# Design review: a minibinder against an IclR family regulator

The target is a bacterial transcriptional regulator of the IclR family. The site is a mostly helical surface, with a hydrophobic patch bordered by charged side chains and a loop. All structures and outcomes described here are computed predictions, and none was measured in an experiment.

Target sequence: MKSPVQEKEKPASSPTAPAVEQAAQLLFCLQKNKGNDMGLTAICKGIGIHKSKGYSILNALAKYDLVTRDNASKTYSLGPALMPLAQKAKEKFDITAIARDHLQELSEATKTSVLLGIICNDQVFITGKYDGNDKVSVTVNLYQSLPITHGSHGKAVFGYLTPEEQERLLFSGQIFFHGNPEDFDADQLKSELIFCREKGYAMDQGKMSPGINAVSSPIFDHNGEAAACIIILGTFQEDRFEVFGKMIAETGRMISRQLGARI

Starting binder, 81 residues: SRQLQEDLIDMALLLFALYQKGYMSNETVHETMADLRAAVARQPGVTHAQFVALARATLRSYKGKVKLTDAQFEKVIRSIN

Folding the sequences together gives this model.
Amino acid sequence: MKSPVQEKEKPASSPTAPAVEQAAQLLFCLQKNKGNDMGLTAICKGIGIHKSKGYSILNALAKYDLVTRDNASKTYSLGPALMPLAQKAKEKFDITAIARDHLQELSEATKTSVLLGIICNDQVFITGKYDGNDKVSVTVNLYQSLPITHGSHGKAVFGYLTPEEQERLLFSGQIFFHGNPEDFDADQLKSELIFCREKGYAMDQGKMSPGINAVSSPIFDHNGEAAACIIILGTFQEDRFEVFGKMIAETGRMISRQLGARI
Amino acid sequence: SRQLQEDLIDMALLLFALYQKGYMSNETVHETMADLRAAVARQPGVTHAQFVALARATLRSYKGKVKLTDAQFEKVIRSIN
Repeated sequence: MKSPVQEKEKPASSPTAPAVEQAAQLLFCLQKNKGNDMGLTAICKGIGIHKSKGYSILNALAKYDLVTRDNASKTYSLGPALMPLAQKAKEKFDITAIARDHLQELSEATKTSVLLGIICNDQVFITGKYDGNDKVSVTVNLYQSLPITHGSHGKAVFGYLTPEEQERLLFSGQIFFHGNPEDFDADQLKSELIFCREKGYAMDQGKMSPGINAVSSPIFDHNGEAAACIIILGTFQEDRFEVFGKMIAETGRMISRQLGARI
Repeated sequence: SRQLQEDLIDMALLLFALYQKGYMSNETVHETMADLRAAVARQPGVTHAQFVALARATLRSYKGKVKLTDAQFEKVIRSIN
């Protein structure tokens, strides 16, 4: 998050709460873990803190049921208090409900699969899927996460990441926008980002999945930040890219305006 | 600002392209971007034209660590627009 200079910087700089920041990092560490529970040592190594501090933080989080400890295995997982917190947040920021009718109409009009993805932590989490008579066997499911290093969805959101995040991804060796990472072309990506800024959509011609073409467009929130994206998937030919691109970009603008974006 | 974010990513991609072609080291790219971000932070409300000037000056300060001829280097500088 950016911080304002305003209230913050006497010689002491903006106030920090290191333990609170580390608690947040810990929660996302547990969320990102593909397995189940994590032990104290793995958690502390993952976020770069001493075990004694990690133990203190975990105990505090456990006191409020934000994490759960299994005493038999000595592991931790995300706790049940996160469910009512998420429900409350969802009531205020329910992009999925606002987008539903728009995306269903888009899917029917294009006769393609249309997905809604929420942008979080270098991932696009699928929260809506709308199938419009297309029989393409697409294995993308609700609540699946797609990495932003792939596909038209990745290209549609890449320009809105923080500079630190963009730099980290560029040097990761894990950019699949143009096929295998060794085929990644930074000049080509720059042209694609310029295109997306001008036309409102990004394209993938079979690079993520052979035979499957995709078009994606960002959705902006009331702060003007990219909060989500729309993805059209299908076996349509490349001559449909412009028509579908114009449609998805217009749909994205309509949803964004309903979220309060000034576009 | 949105324009500033677009200017920053465009510059990062330019430098990464130089890295991919072997003209800049990973370390030099990171240092150049860090210096540019610092220069931008010292100038609130930087315009696009001011950004271009800062980006060009910053890259020139690293000329000795860029494996390009003088002519090639000037082409890269001019491409920052």

In the starting design, binder helix 1 laid Ile9, Leu13, Phe16 and Tyr19 across the patch formed by target Phe158, Leu170, Phe171 and Phe184. Its Glu6 and Asp10 faced a basic edge, target Lys190 and Arg197, while binder helix 2 met target Glu167 and Phe171.

## 1. A17K

A17K improved predicted binding. The small alanine on binder helix 1 had only grazed target Ala186 and Asp187. Lysine rested against both and formed a salt bridge with Asp187, which probably accounted for the gain, even though other contacts lapsed, including the bridge from binder Asp10 to target Arg197. The change was carried forward.

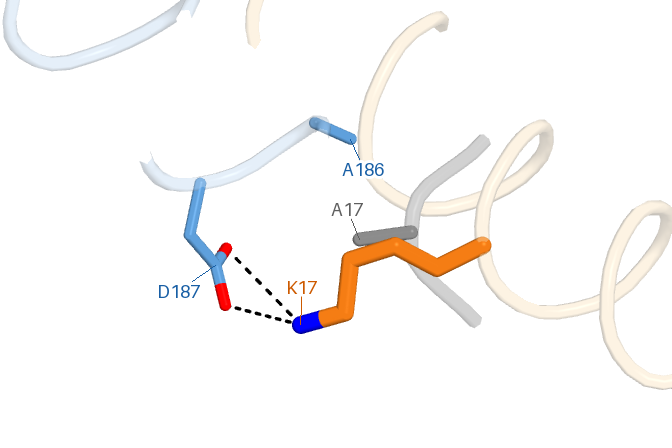
A17K beside target Ala186 and Asp187, with the old side chain gray, the new one orange and target residues blue. Throughout, dashed lines are the polar contacts of just the one model drawn; the discussion ignores those that don't recur across predictions.

## 2. R2Y+L13D

R2Y+L13D was predicted to impair binding relative to the best design so far. Binder Arg2 had been near the like-charged target Arg197, and binder Leu13 had nestled against target Leu170, Ala186 and Lys190. The candidate could not be placed reliably. Burying an aspartate among hydrocarbon groups was a plausible cause, although the two changes were not separated.

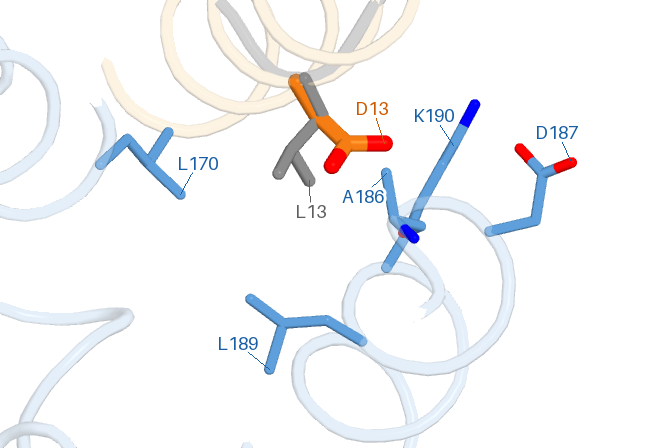
L13D overlaid on the earlier pose, with target Leu170, Ala186, Asp187, Leu189 and Lys190.

## 3. L13F+L15I

The predicted effect of L13F+L15I was negative. Binder Phe13 kept the leucine's neighbors and also reached target Leu189, while position 15 only brushed target Phe171 with either side chain. Binder Ile9 lost its contact with target Phe158. The ring may have been too bulky, but the contacts did not settle which change was responsible.

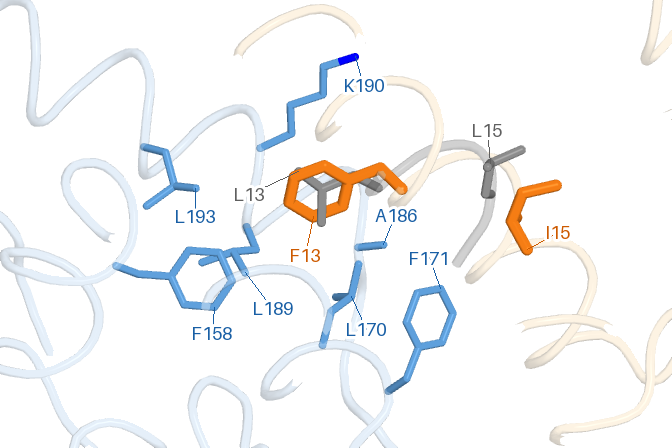
L13F+L15I among target residues including Leu170, Phe171, Ala186, Leu189 and Lys190.

## 4. L8E+H30I

With L8E+H30I, predicted binding was greatly reduced. Binder Leu8 had rested on target Pro163, and His30 on binder helix 2 had lightly touched target Glu167. No dependable pose emerged. Replacing a hydrophobic contact with a charge could have hurt, as could removing a polar neighbor of the glutamate.

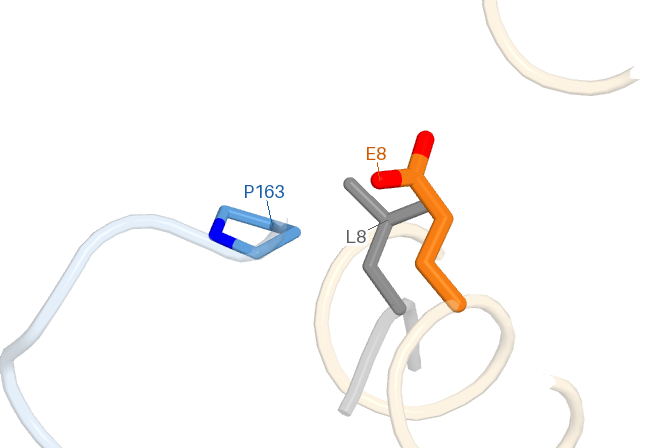
L8E next to target Pro163.

## 5. Q5M

Q5M was expected to hurt binding. Binder Gln5 had made marginal contact with target Arg197, whereas methionine lay against target Thr162 and Pro163. Binder Ile9 again came away from target Phe158. The added packing brought no net benefit, and the contacts gave no clear reason why.

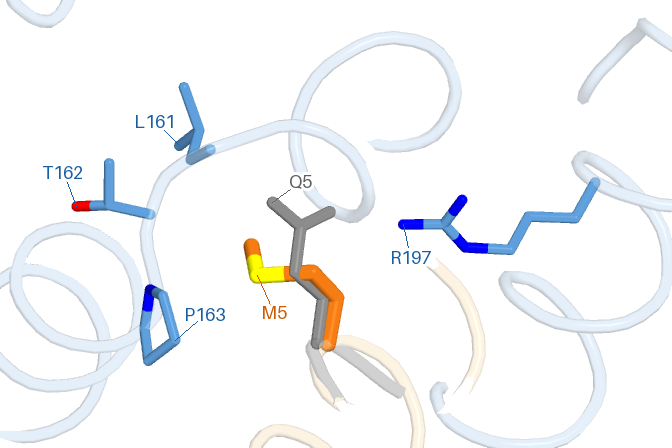
Q5M with target Leu161, Thr162, Pro163 and Arg197.

## 6. I9L+D10K

I9L+D10K left predicted binding about unchanged and was not adopted. Binder Leu9 retained contact with target Gln166 but not Phe158. Binder Asp10 had formed a salt bridge with target Lys190, which the new lysine scarcely touched. Unless the changes offset each other, that bridge appeared dispensable.

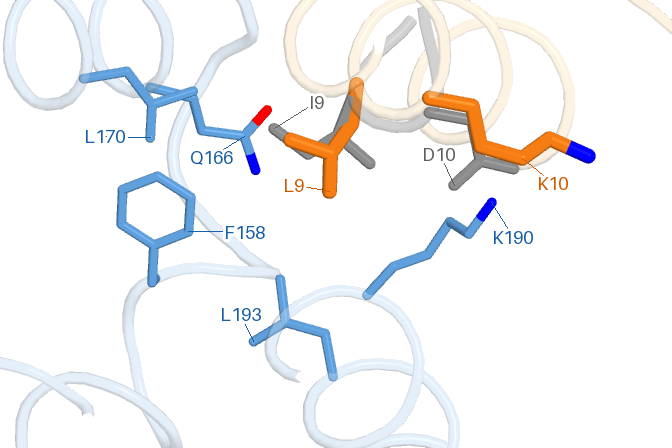
I9L+D10K with target Phe158, Gln166, Leu170, Lys190 and Leu193.

## 7. E6R

E6R was predicted to be harmless, with no gain to carry forward. Binder Glu6 had lain against target Arg197 and formed a salt bridge with it. Arginine kept the packing while bringing two positive charges together, suggesting that charge pairing mattered little at this edge.

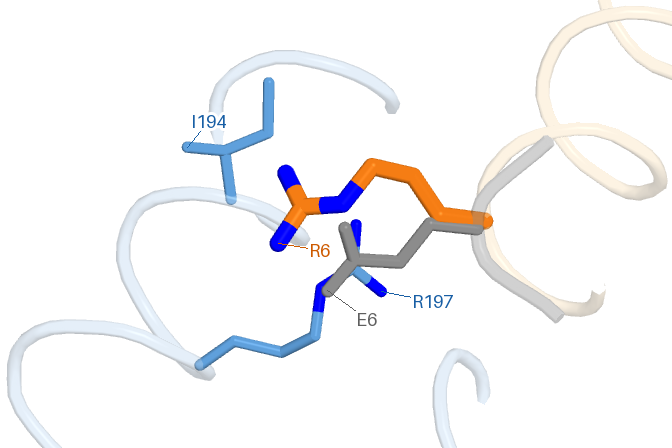
E6R beside target Ile194 and Arg197.

## 8. D10Q+Q20L

D10Q+Q20L reduced predicted binding, and the candidate's placement was uncertain. The changes removed the charge that paired binder Asp10 with target Lys190, and the amide through which binder Gln20 hydrogen-bonded to the backbone of target Phe184. Since candidate 6 had tolerated losing the aspartate, Q20L was the likelier cause.

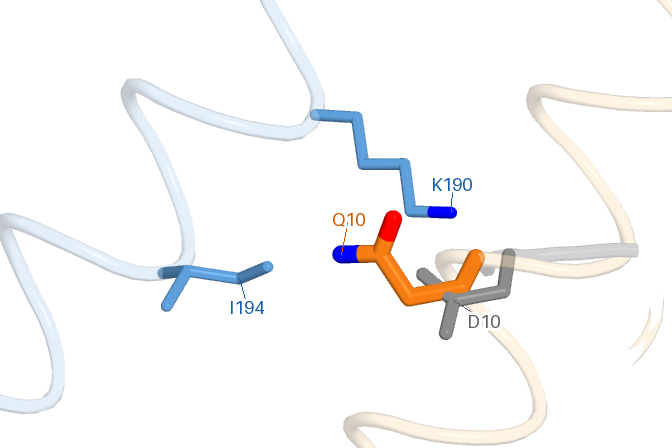
D10Q near target Lys190 and Ile194.

## 9. L13M

L13M was predicted to be very harmful. Binder Leu13 had fitted against target Leu170, Ala186 and Lys190, but the methionine version had no trustworthy pose. Together with the aspartate and phenylalanine candidates, this suggested that the position needed leucine's compact, branched shape as well as its hydrophobicity.

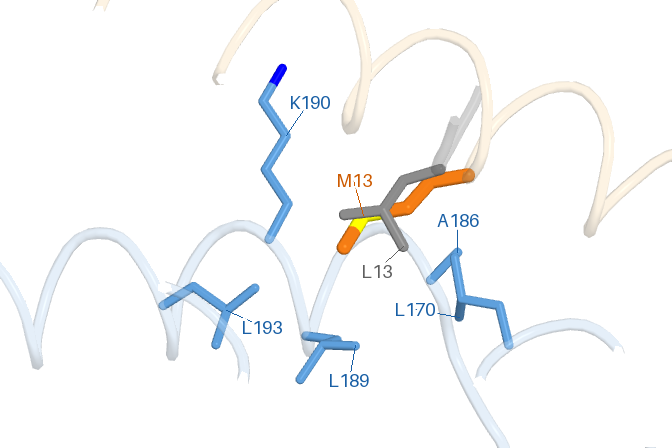
L13M among target Leu170, Ala186, Leu189, Lys190 and Leu193.

## 10. E6R+A12R

E6R+A12R had a strongly negative predicted effect. Binder Glu6 had paired with target Arg197, and binder Ala12 had just reached target Leu170 and Phe171; the new contacts could not be assigned. Because E6R alone was tolerated, suspicion fell on A12R, which put a long, charged side chain beside the hydrophobic patch.

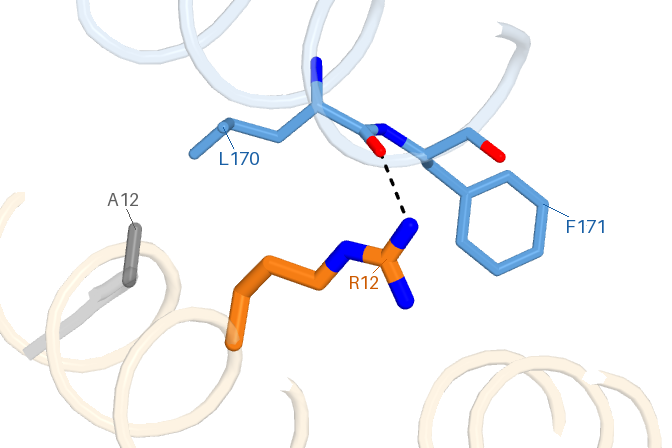
A12R beside target Leu170 and Phe171.

## 11. D10P

Predicted binding was sharply reduced by D10P. Binder Asp10 had leaned on target Lys190 in a salt bridge, and no credible arrangement was found with proline. As lysine had been tolerated here, the likely problem was the backbone: proline lacks an amide hydrogen and could have distorted helix 1.

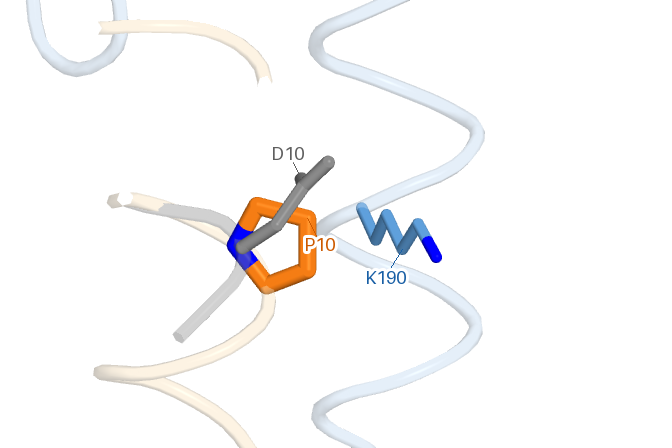
D10P next to target Lys190.

## 12. I9S

After I9S, predicted binding was essentially unchanged. Binder Ile9 had lain against target Phe158 and Gln166. Serine instead hydrogen-bonded to Gln166, and binder Asn26 regained contact with target Phe171, perhaps compensating for the lost hydrophobic surface. The best design so far still carried only A17K.

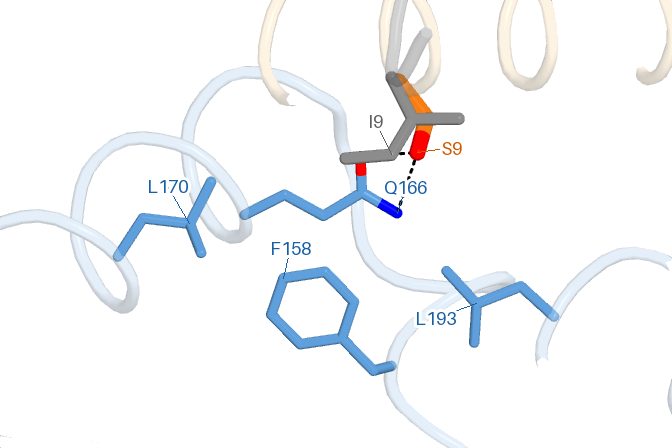
I9S with target Phe158, Gln166, Leu170 and Leu193.

## 13. E6K+Q20M

E6K+Q20M was expected to hurt binding severely, and its pose was unresolved. Lysine could not reproduce binder Glu6's salt bridge with target Arg197, nor methionine the hydrogen bond from binder Gln20 to the backbone of target Phe184. Position 6 had already accepted a positive charge, which pointed tentatively to Q20M.

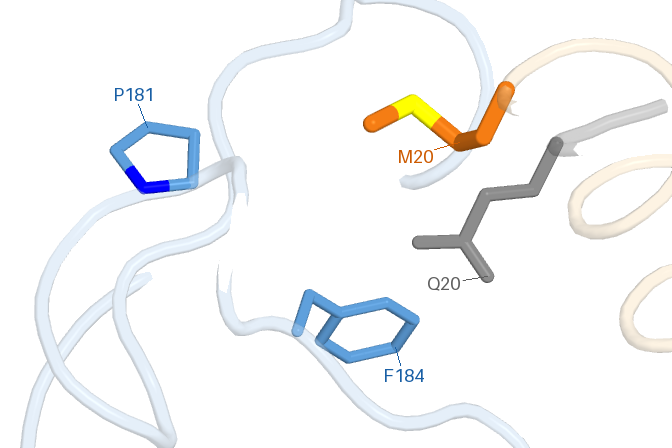
Q20M near target Pro181 and Phe184.

## 14. A12L

A12L was predicted to improve binding greatly. Where binder Ala12 had only skimmed target Leu170 and Phe171, leucine settled against Gln166, Glu167 and Leu170. It probably filled space that alanine left open, without the charge that arginine had brought.

Elsewhere, binder Phe16 reached target Ile175 and binder Asn26 met target Phe171. Binder Leu13 lost contact with target Leu170, and binder Gln20 lost its hydrogen bond to target Phe184. A12L joined A17K in the best design so far.

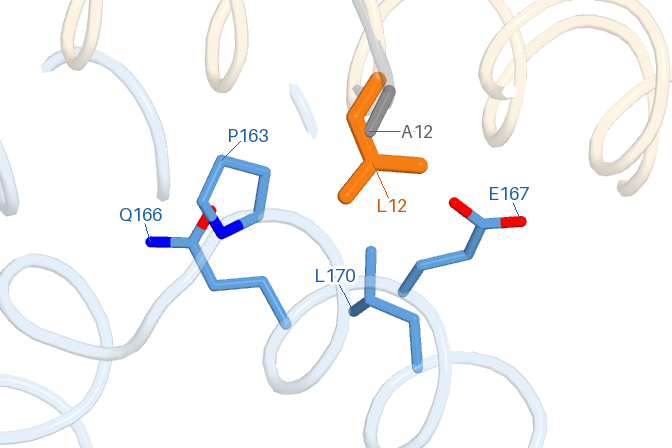
A12L with target Pro163, Gln166, Glu167 and Leu170.

## 15. K17H+H30K

K17H+H30K was predicted to be helpful, and both changes were kept. Binder His17 rested against target Asp187 in place of the lysine's salt bridge. Binder Lys30 stayed on target Phe171 but gave up the histidine's packing and hydrogen bond with target Glu167.

Further away, binder Arg2 met target Phe220, and binder Glu6 exchanged its salt bridge with target Arg197 for packing and a hydrogen bond with target Tyr160. These adjustments may have outweighed the lost polar contacts, but neither change could be credited alone.

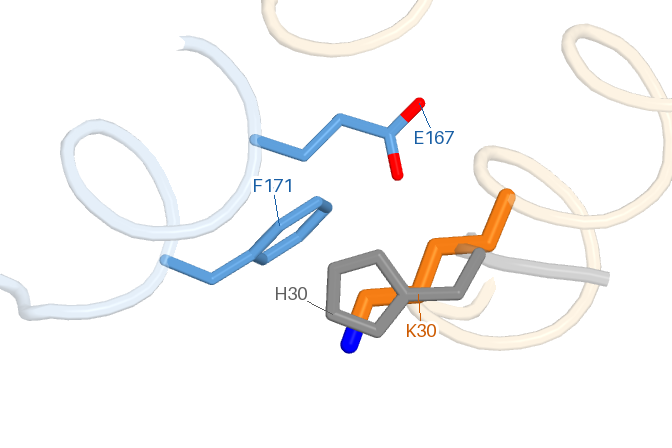
H30K beside target Glu167 and Phe171.

## 16. Q5T+Q20L

Q5T+Q20L was predicted to impair binding greatly. Binder position 5 remained in faint contact with target Gly159. Binder Leu20 lay against target Phe184, whereas glutamine had hydrogen-bonded to the backbone of Phe184 and Ala186.

The binder shifted, losing its contacts with target Phe220 and Tyr160 while gaining salt bridges to target Lys190 and Glu164. Glutamine may have helped hold helix 1 in register, although Q5T could also have contributed.

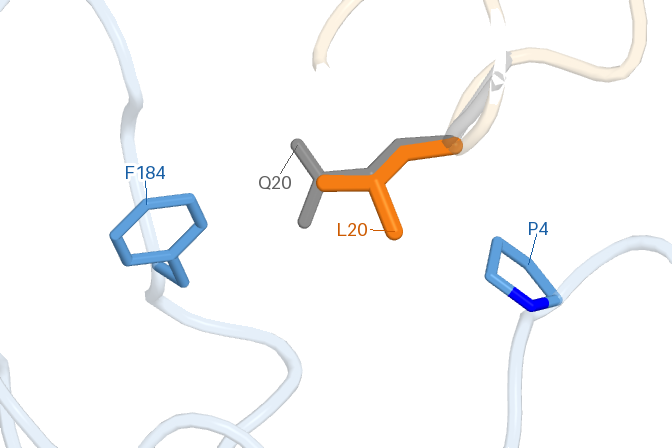
Q20L with target Pro4 and Phe184, the earlier binder overlaid on the new pose.

## The final design and what the target favors

Candidate 15 was the best overall. It differed from the start by A12L+A17H+H30K, with greatly improved predicted binding and a confidently modelled interface.

Final binder: SRQLQEDLIDMLLLLFHLYQKGYMSNETVKETMADLRAAVARQPGVTHAQFVALARATLRSYKGKVKLTDAQFEKVIRSIN

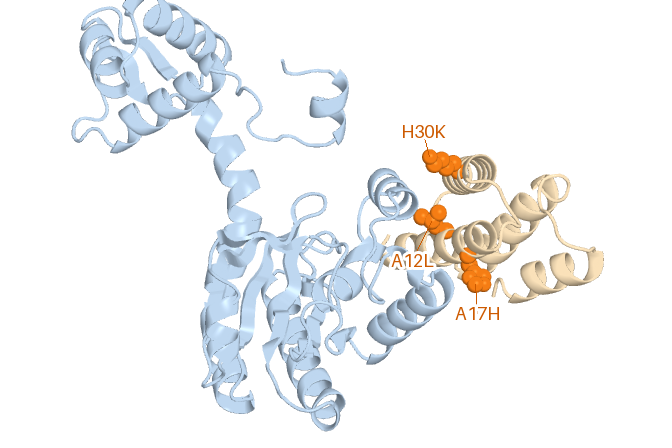
The final complex, with the target pale blue, the binder pale orange and side chains that differ from the start as orange spheres.

The predictions favored a hydrophobic face on binder helix 1. Leucine at position 12 covered target Gln166, Glu167 and Leu170, and leucine at 13 fitted among target Leu170, Leu189, Lys190 and Leu193. Binder Phe16, Tyr19, Asn26 and Val29 gathered around target Phe171, and binder Arg37 paired with target Glu167, though these positions were never varied.

At the rim, the predictions favored binder Gln20, whose amide could bond to the target backbone. Every candidate replacing it fared worse, although each carried a second change. Binder position 17 benefited from a side chain that reached target Asp187, with histidine doing best in combination with binder Lys30. Binder positions 6, 9 and 10 were more permissive where tested.

The predictions argued against proline within helix 1, methionine at position 5 and even a conservative replacement of binder Leu13. Less directly, they also disfavored charges at binder positions 8, 12 and 13, and hydrophobic replacements at 20.